Residue replacements in a nanobody designed against PTS sugar transporter subunit IIA

The target was PTS sugar transporter subunit IIA from Alcaligenaceae: MVRVVLVMHQPLGSAFAHCAGHVLGCEPDIVLMDITPADSPEDKVIQLQAILAEAPATLVLTDIFGATPFNIARKAVEATQAQGARAELVTGTNLCMIIKALTGPRDNLQELVELVRASGAKGIVSACCTT

The starting nanobody, numbered sequentially along its chain, was: QVQLVETGGGLVQPGGSLKLSCAASGSILRKHLMGWYRQAPGKQRELVATMYGDFKILSEDSVKGRFTISRDNAKNTVYLQMNSLKPEDTAVYYCNAIAHRPRFSDYWGQGTQVTVSS

Backbone model:
Amino acid sequence: MVRVVLVMHQPLGSAFAHCAGHVLGCEPDIVLMDITPADSPEDKVIQLQAILAEAPATLVLTDIFGATPFNIARKAVEATQAQGARAELVTGTNLCMIIKALTGPRDNLQELVELVRASGAKGIVSACCTT
Amino acid sequence: QVQLVETGGGLVQPGGSLKLSCAASGSILRKHLMGWYRQAPGKQRELVATMYGDFKILSEDSVKGRFTISRDNAKNTVYLQMNSLKPEDTAVYYCNAIAHRPRFSDYWGQGTQVTVSS
Repeated sequence: MVRVVLVMHQPLGSAFAHCAGHVLGCEPDIVLMDITPADSPEDKVIQLQAILAEAPATLVLTDIFGATPFNIARKAVEATQAQGARAELVTGTNLCMIIKALTGPRDNLQELVELVRASGAKGIVSACCTT
Repeated sequence: QVQLVETGGGLVQPGGSLKLSCAASGSILRKHLMGWYRQAPGKQRELVATMYGDFKILSEDSVKGRFTISRDNAKNTVYLQMNSLKPEDTAVYYCNAIAHRPRFSDYWGQGTQVTVSS
């Protein structure tokens, strides 16, 4: 089963997990790593590596591409892949993506990644009252 | 709620060994991120070792091959085995547990002093 990990600016990962729990009616199967300015990025990379390496496959979701949580996640994912465990990283996360990650096919990491990206894009609509 | 209590610190000669224990008052699930930190006088607290489930990482090159982190879930306890101790290992050692469900929470012990001196 693909593990789902949120690596985001505090309190965003925790807030997303709370909201996902509300939408799904149960405690979401999510591992959280909220990042603060006081955190040592080097320590967080090591801690995230332990989480990723413990599972055979992991989907990591981050908020802003290029920010500190992304850089921590990228380094941990790269180190994990070098050790033979599978991990993928997707950025720009919205709630639709998280719901899809939890409800989609969790036996195929690459398929889940594509479905999560598609769900995120589908959830972005410019709603208009006129044609 | 998790409470963490470190024991096993003390004074030891260079080359000696100590085993630190971190007893939890709450349940430590396999999915808690466990760690040992140390803080020498006048220095910042630093990560020594971490583990998640059965996966273990030692963060300092200077402790690789000398220190081992382990867990006994039946005793609700995390250990740090420290061998071939050096004066630079002198510090207060802290146990840390991170709960990651349903929300992110950090738990810290009060620390145990390790002193490596002749």

All structures and binding outcomes were computed predictions, and none was tested by experiment.

The first design made the replacement H100T in the binder's CDR3, where histidine had rested against V31 on a target strand. The variant was predicted to engage the target far more strongly than the starting nanobody did, and it became the reference, the best design so far and the basis for further replacements. T100 kept the V31 contact and formed a backbone-to-backbone hydrogen bond with target L32, while binder F104 gained a backbone hydrogen bond to target S14. Threonine, being β-branched, favors an extended backbone and may have helped the loop lie along the strand.

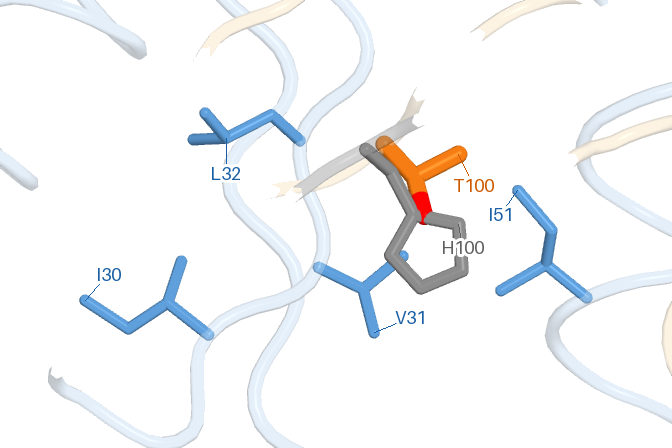
H100T, with the old side chain in gray, the new one in orange and target I30, V31, L32 and I51 in blue. Dashes in these pictures mark polar contacts in a single prediction; some don't hold up in repeat predictions, and the text doesn't count them.

T50S/N96V altered binder T50 in CDR2, which had grazed I46, Q47 and A50 on a target helix, and N96 in CDR3, which had just reached Q47. Put simply, the pair made the modelled binder stick far less tightly than the reference. No reliable binding arrangement emerged. Even these lightly engaged positions may have shaped the surface facing the helix, although the two effects could not be separated.

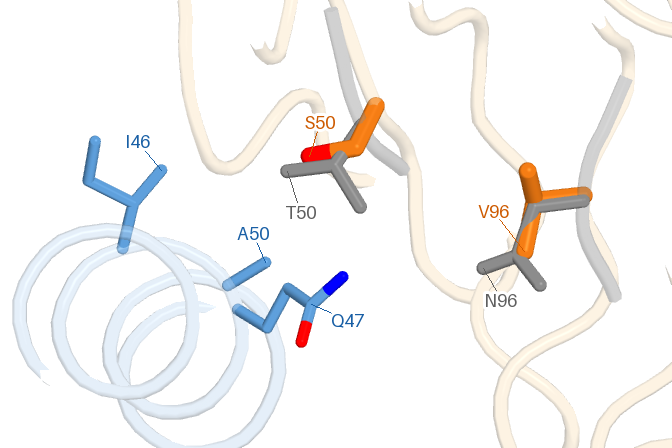
T50S/N96V laid onto the reference pose, with target I46, Q47 and A50.

In L33H/R101K, the CDR1 leucine had lain against target Q47, and the CDR3 arginine had formed a salt bridge with target D29 and a hydrogen bond to the I30 backbone. The prediction was a far looser binder than the reference, with no dependable placement on the target. Histidine is more polar than leucine, and lysine keeps arginine's charge but offers fewer hydrogen bonds, so either could have contributed.

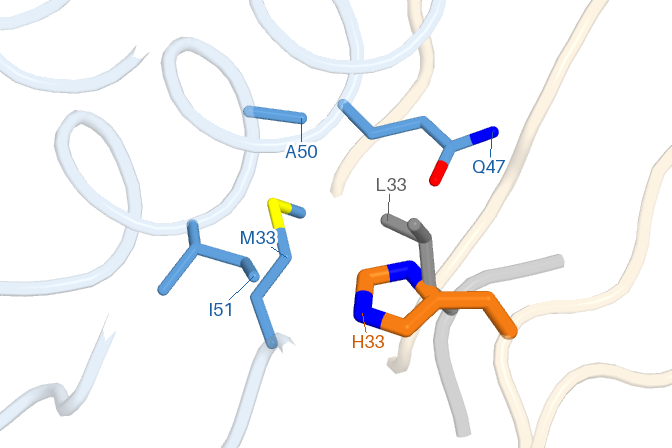
L33H beside target M33, Q47, A50 and I51.

F55W/T100A replaced the CDR2 phenylalanine that had covered target A50, A53 and E54, along with the threonine beside target V31 and L32. With both present, the binder's hold was expected to loosen greatly relative to the reference. The complex could not be modelled with confidence. The bulk of tryptophan, the loss of threonine's strand preference, or both may have been responsible.

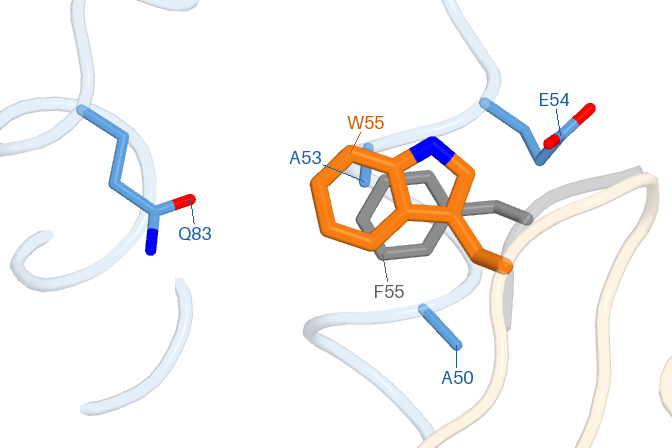
F55W beside target A50, A53, E54 and Q83.

L33H was then made alone, again replacing the leucine that had met target Q47. Against the reference, this variant was predicted to bind far more weakly. It lacked a well-defined bound position, so L33H was enough to disrupt the model without R101K. A polar, rigid ring probably fitted poorly where an aliphatic side chain had met the helix.

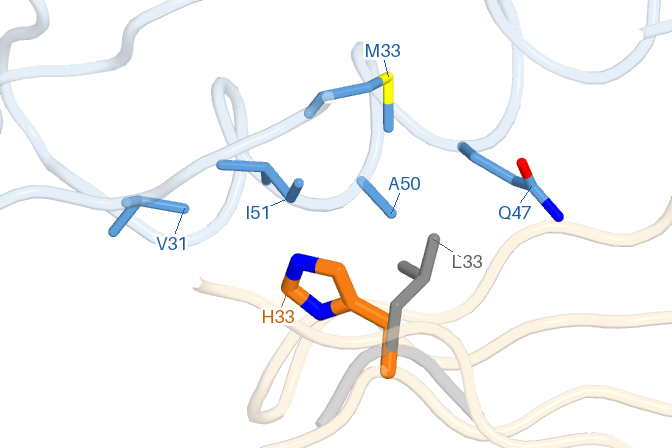
L33H laid onto the reference pose, with target V31, M33, Q47, A50 and I51.

F55R exchanged the binder's ring over target A50, A53 and E54 for a long, positively charged side chain. The variant was computed to engage the target about as strongly as the reference did, and it was not retained. Arginine contacted the same residues, suggesting that aromaticity was unnecessary here and that a positive charge near E54 brought no net benefit.

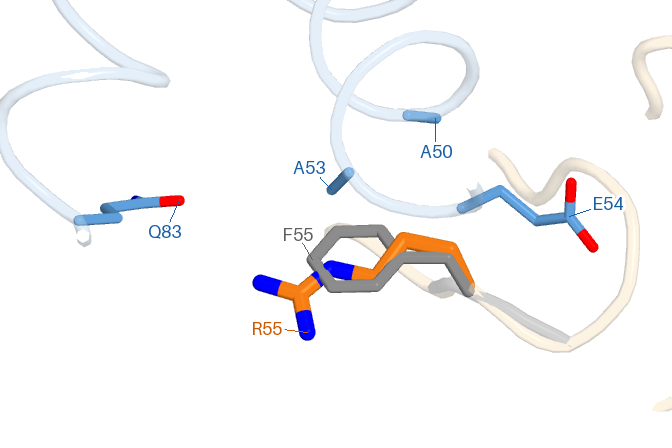
F55R beside target A50, A53, E54 and Q83.

L29I/T100H changed a CDR1 leucine with no persistent target contact and restored histidine where threonine had met target V31 and L32. In the prediction, the pair made the binder stick far less tightly than the reference. Binder I29 remained unengaged, while H100 touched target V31, L32, M33 and I51 and kept the backbone pairing with L32, so that pairing alone did not explain threonine's advantage. Binder F104 lost its hydrogen bond to target S14, and binder R101 approached the like-charged target R3. The larger histidine may have shifted the loop unfavorably, although this design did not isolate it.

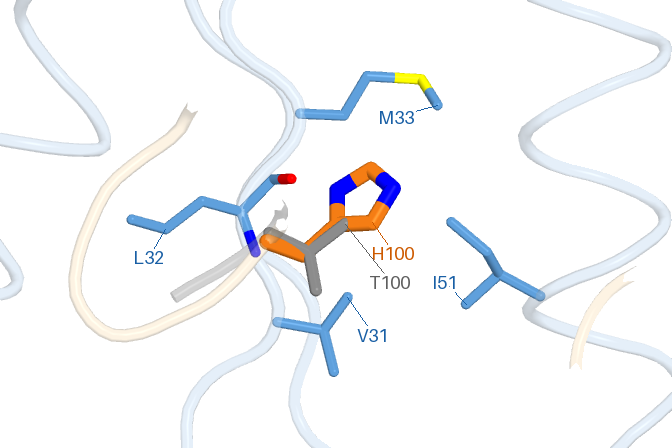
T100H beside target V31, L32, M33 and I51.

N96W placed tryptophan at the base of CDR3, where asparagine had only brushed target Q47. Relative to the reference, it was predicted to give a much looser binder. No trustworthy complex was obtained, but the indole may have been too large for the space between the nanobody and the helix.

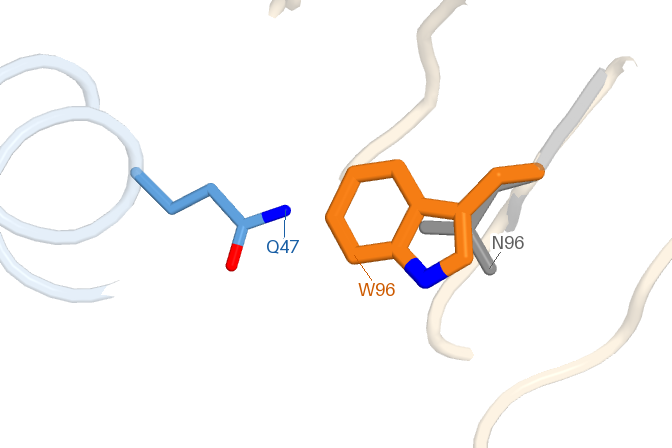
N96W laid onto the reference pose, with target Q47.

Y52D/D54N altered the binder's CDR2, where Y52 had sat against target A50, I51 and E54, and D54 had made marginal contact with E54. With these replacements, the modelled hold loosened greatly compared with the reference, and the binder's position became uncertain. Aspartate at position 52 would remove a broad packing surface and put negative charge near target E54, a plausible cause, though a contribution from D54N could not be excluded.

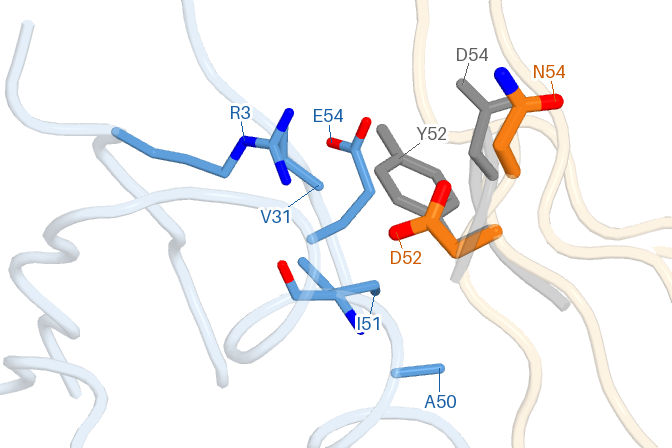
Y52D/D54N laid onto the reference pose, with target R3, V31, A50, I51 and E54.

F55A/P102G trimmed the CDR2 side chain over target A50, A53 and E54 and removed the CDR3 proline that had contacted target E27. Set against the reference, the variant was predicted to bind more tightly, and it became the new reference, with H100T retained. A55 still reached the same helix residues, and G102 lightly touched target S14 and L32. Binder F104 lost its hydrogen bond to S14 and its packing against target L32 and M33, so the contacts did not explain the gain. Less bulk at position 55 or a more flexible CDR3 may have helped, but neither replacement was tested alone.

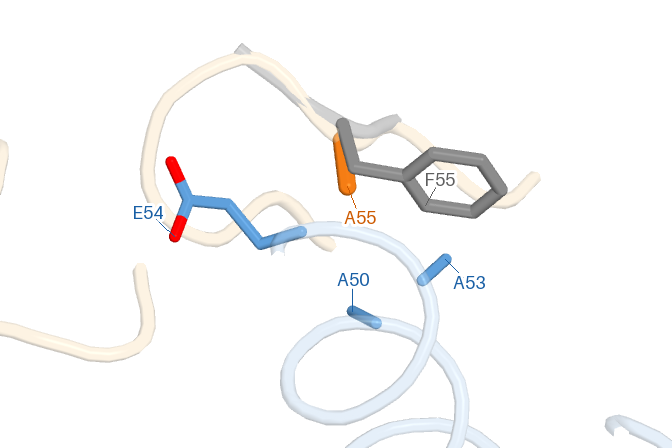
F55A beside target A50, A53 and E54.

L29I/F104Y replaced binder L29, which had no lasting target contact, and F104, which now only skimmed target Q10 and S14. The variant was expected to engage the target about as strongly as the new reference did and was not carried forward. I29 stayed unengaged, whereas Y104 lay against target L32, M33 and D34, with a backbone hydrogen bond to S14 and a hydrogen bond to K44. Binder R101 also came near target R3, and repulsion between them may have offset the added contacts.

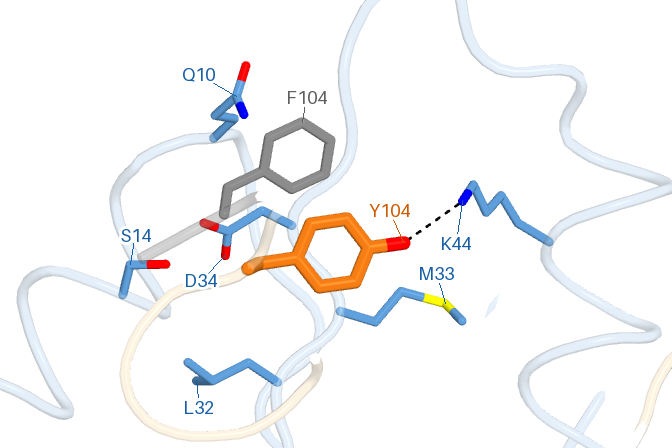
F104Y beside target Q10, S14, L32, M33, D34 and K44.

S105A removed the hydroxyl from a CDR3 serine that had made no consistent contact with the target. In short, the modelled binder stuck much as before, and the reference stood. A105 was likewise free of the target, which probably explained the tolerance, although binder R101 gained a contact with target I30.

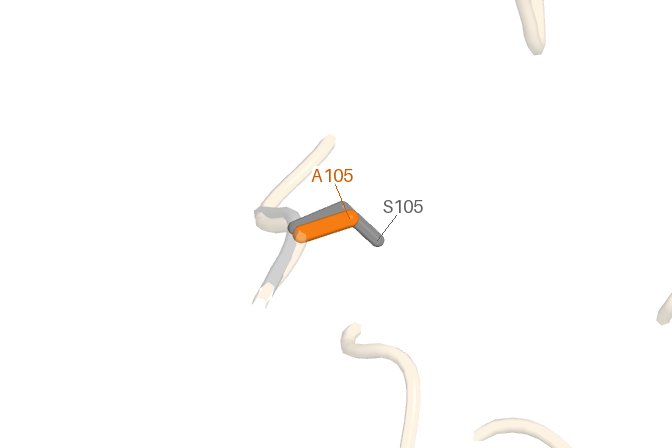
S105A, with no target residue close enough to be drawn.

F104Y was next made alone, adding a hydroxyl to the ring that had grazed target Q10 and S14. The predicted binder was neither appreciably tighter nor looser than the reference, which was kept. Y104 made the same contacts as in L29I/F104Y, and binder R101 touched target V31 while again approaching target R3. The agreement between the two designs suggested that L29I had little effect, and therefore that T100H had driven the earlier loss in L29I/T100H.

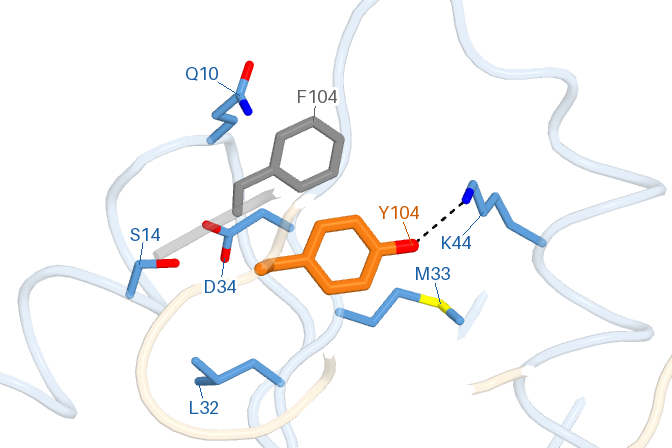
F104Y with target Q10, S14, L32, M33, D34 and K44.

H32Y replaced a histidine in the binder's CDR1 that had no stable contact with the target. With tyrosine present, the binder's hold was expected to stay about level with that of the reference, and the replacement was not adopted. Y32 found no steady partner either, consistent with a position outside the binding surface.

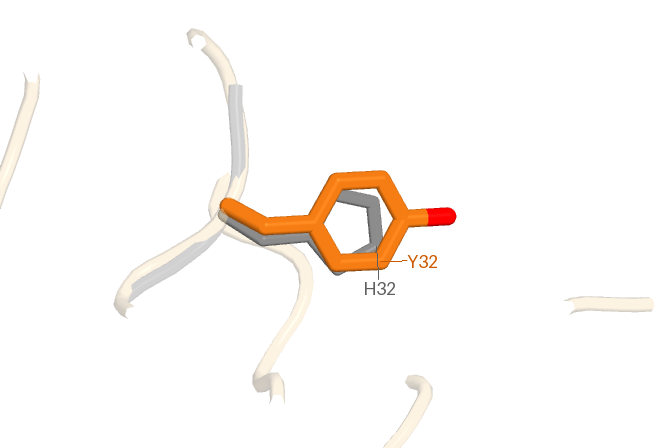
H32Y, with no target residue near enough to be shown.

Y52T substituted a short side chain for the CDR2 ring that had spanned target A50, I51 and E54. Compared with the reference, the variant was computed to bind far more weakly and could not be placed reliably. Because threonine is uncharged, this single replacement suggested that losing the large aromatic surface was damaging in itself, which also fitted the result for Y52D/D54N.

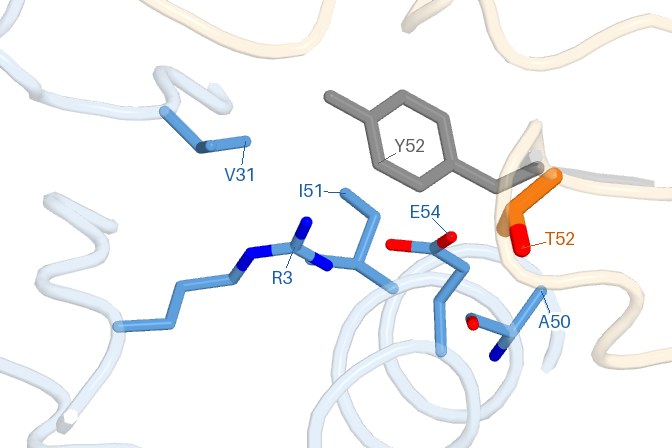
Y52T laid onto the reference pose, with target R3, V31, A50, I51 and E54.

I98V shortened a CDR3 isoleucine that had made glancing contact with target K44 and Q47. The variant was predicted to engage the target about as strongly as the reference did and was set aside. V98 no longer touched the target consistently, and binder R101 regained its hydrogen bond to the backbone of target I30. The isoleucine's light contacts had probably contributed little.

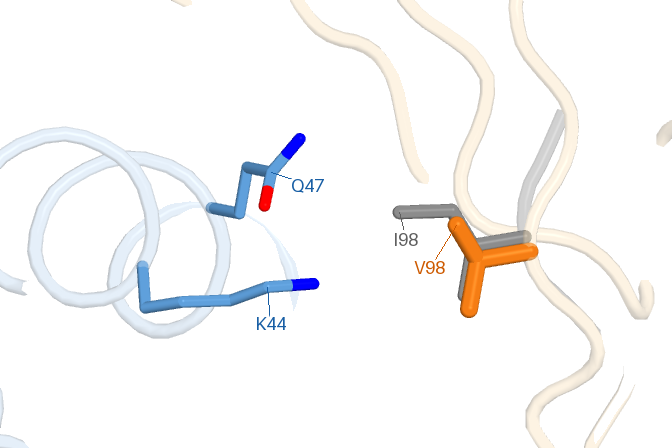
I98V beside target K44 and Q47.

I57L/F104Y changed the CDR2 isoleucine that had rested on target I46, Q49 and A50, together with the phenylalanine near target Q10 and S14. Put simply, the modelled binder stuck about as well as before, leaving the reference unchanged. L57 preserved the helix contacts, presumably because leucine matches isoleucine in size and hydrophobicity. Y104 only brushed target Q10, S14 and D34, suggesting that its more extensive contacts in earlier designs were not firmly held.

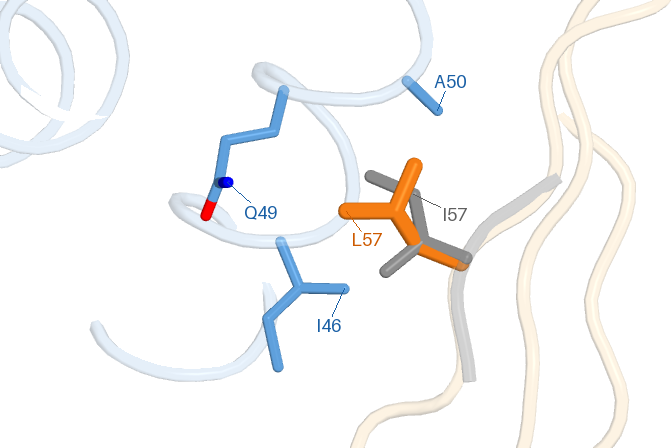
I57L beside target I46, Q49 and A50.

The best design overall carried F55A/H100T/P102G, had a confidently modelled interface and was predicted to bind far more strongly than the starting nanobody: QVQLVETGGGLVQPGGSLKLSCAASGSILRKHLMGWYRQAPGKQRELVATMYGDAKILSEDSVKGRFTISRDNAKNTVYLQMNSLKPEDTAVYYCNAIATRGRFSDYWGQGTQVTVSS

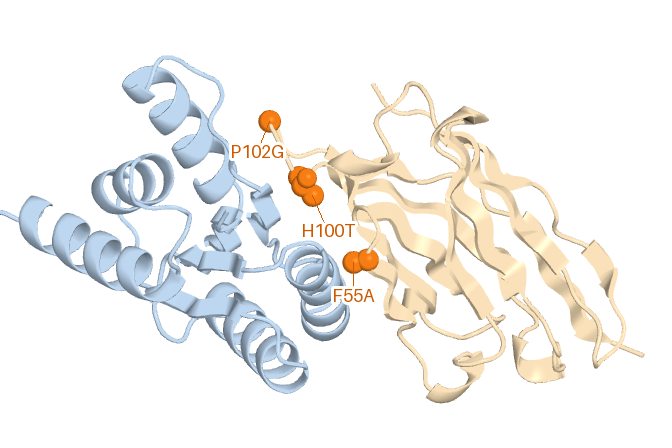
The final complex, with the target in pale blue, the binder in pale orange and side chains that differ from the start as orange spheres.

Taken together, the predictions favored a binder that covered the target helix from D43 to E54 with a largely hydrophobic surface and ran CDR3 along the neighboring strand. On the helix, the clearest preferences were for aliphatic L33 against target Q47 and I51, and aromatic Y52 against target A50, I51 and E54. Binder L47, T50 and I57 extended this surface, with leucine tolerated at position 57. Binder Y37 hydrogen-bonded to target Q47 and binder R30 formed a salt bridge with target E54, although neither was varied. Along the strand, threonine was strongly favored over histidine at binder position 100, where it met target V31 and paired with the L32 backbone, while the positively charged R101 formed a salt bridge with target D29.

Binder position 55 needed no aromatic ring, and alanine there was favored in combination with glycine at 102. The replacements tried at binder positions 29, 32, 98, 104 and 105 appeared to matter little, even when they added contacts. The predictions argued against histidine at 33, a small polar residue at 52 and tryptophan at 96, and against the pairs T50S/N96V and F55W/T100A, whose individual contributions remained unresolved.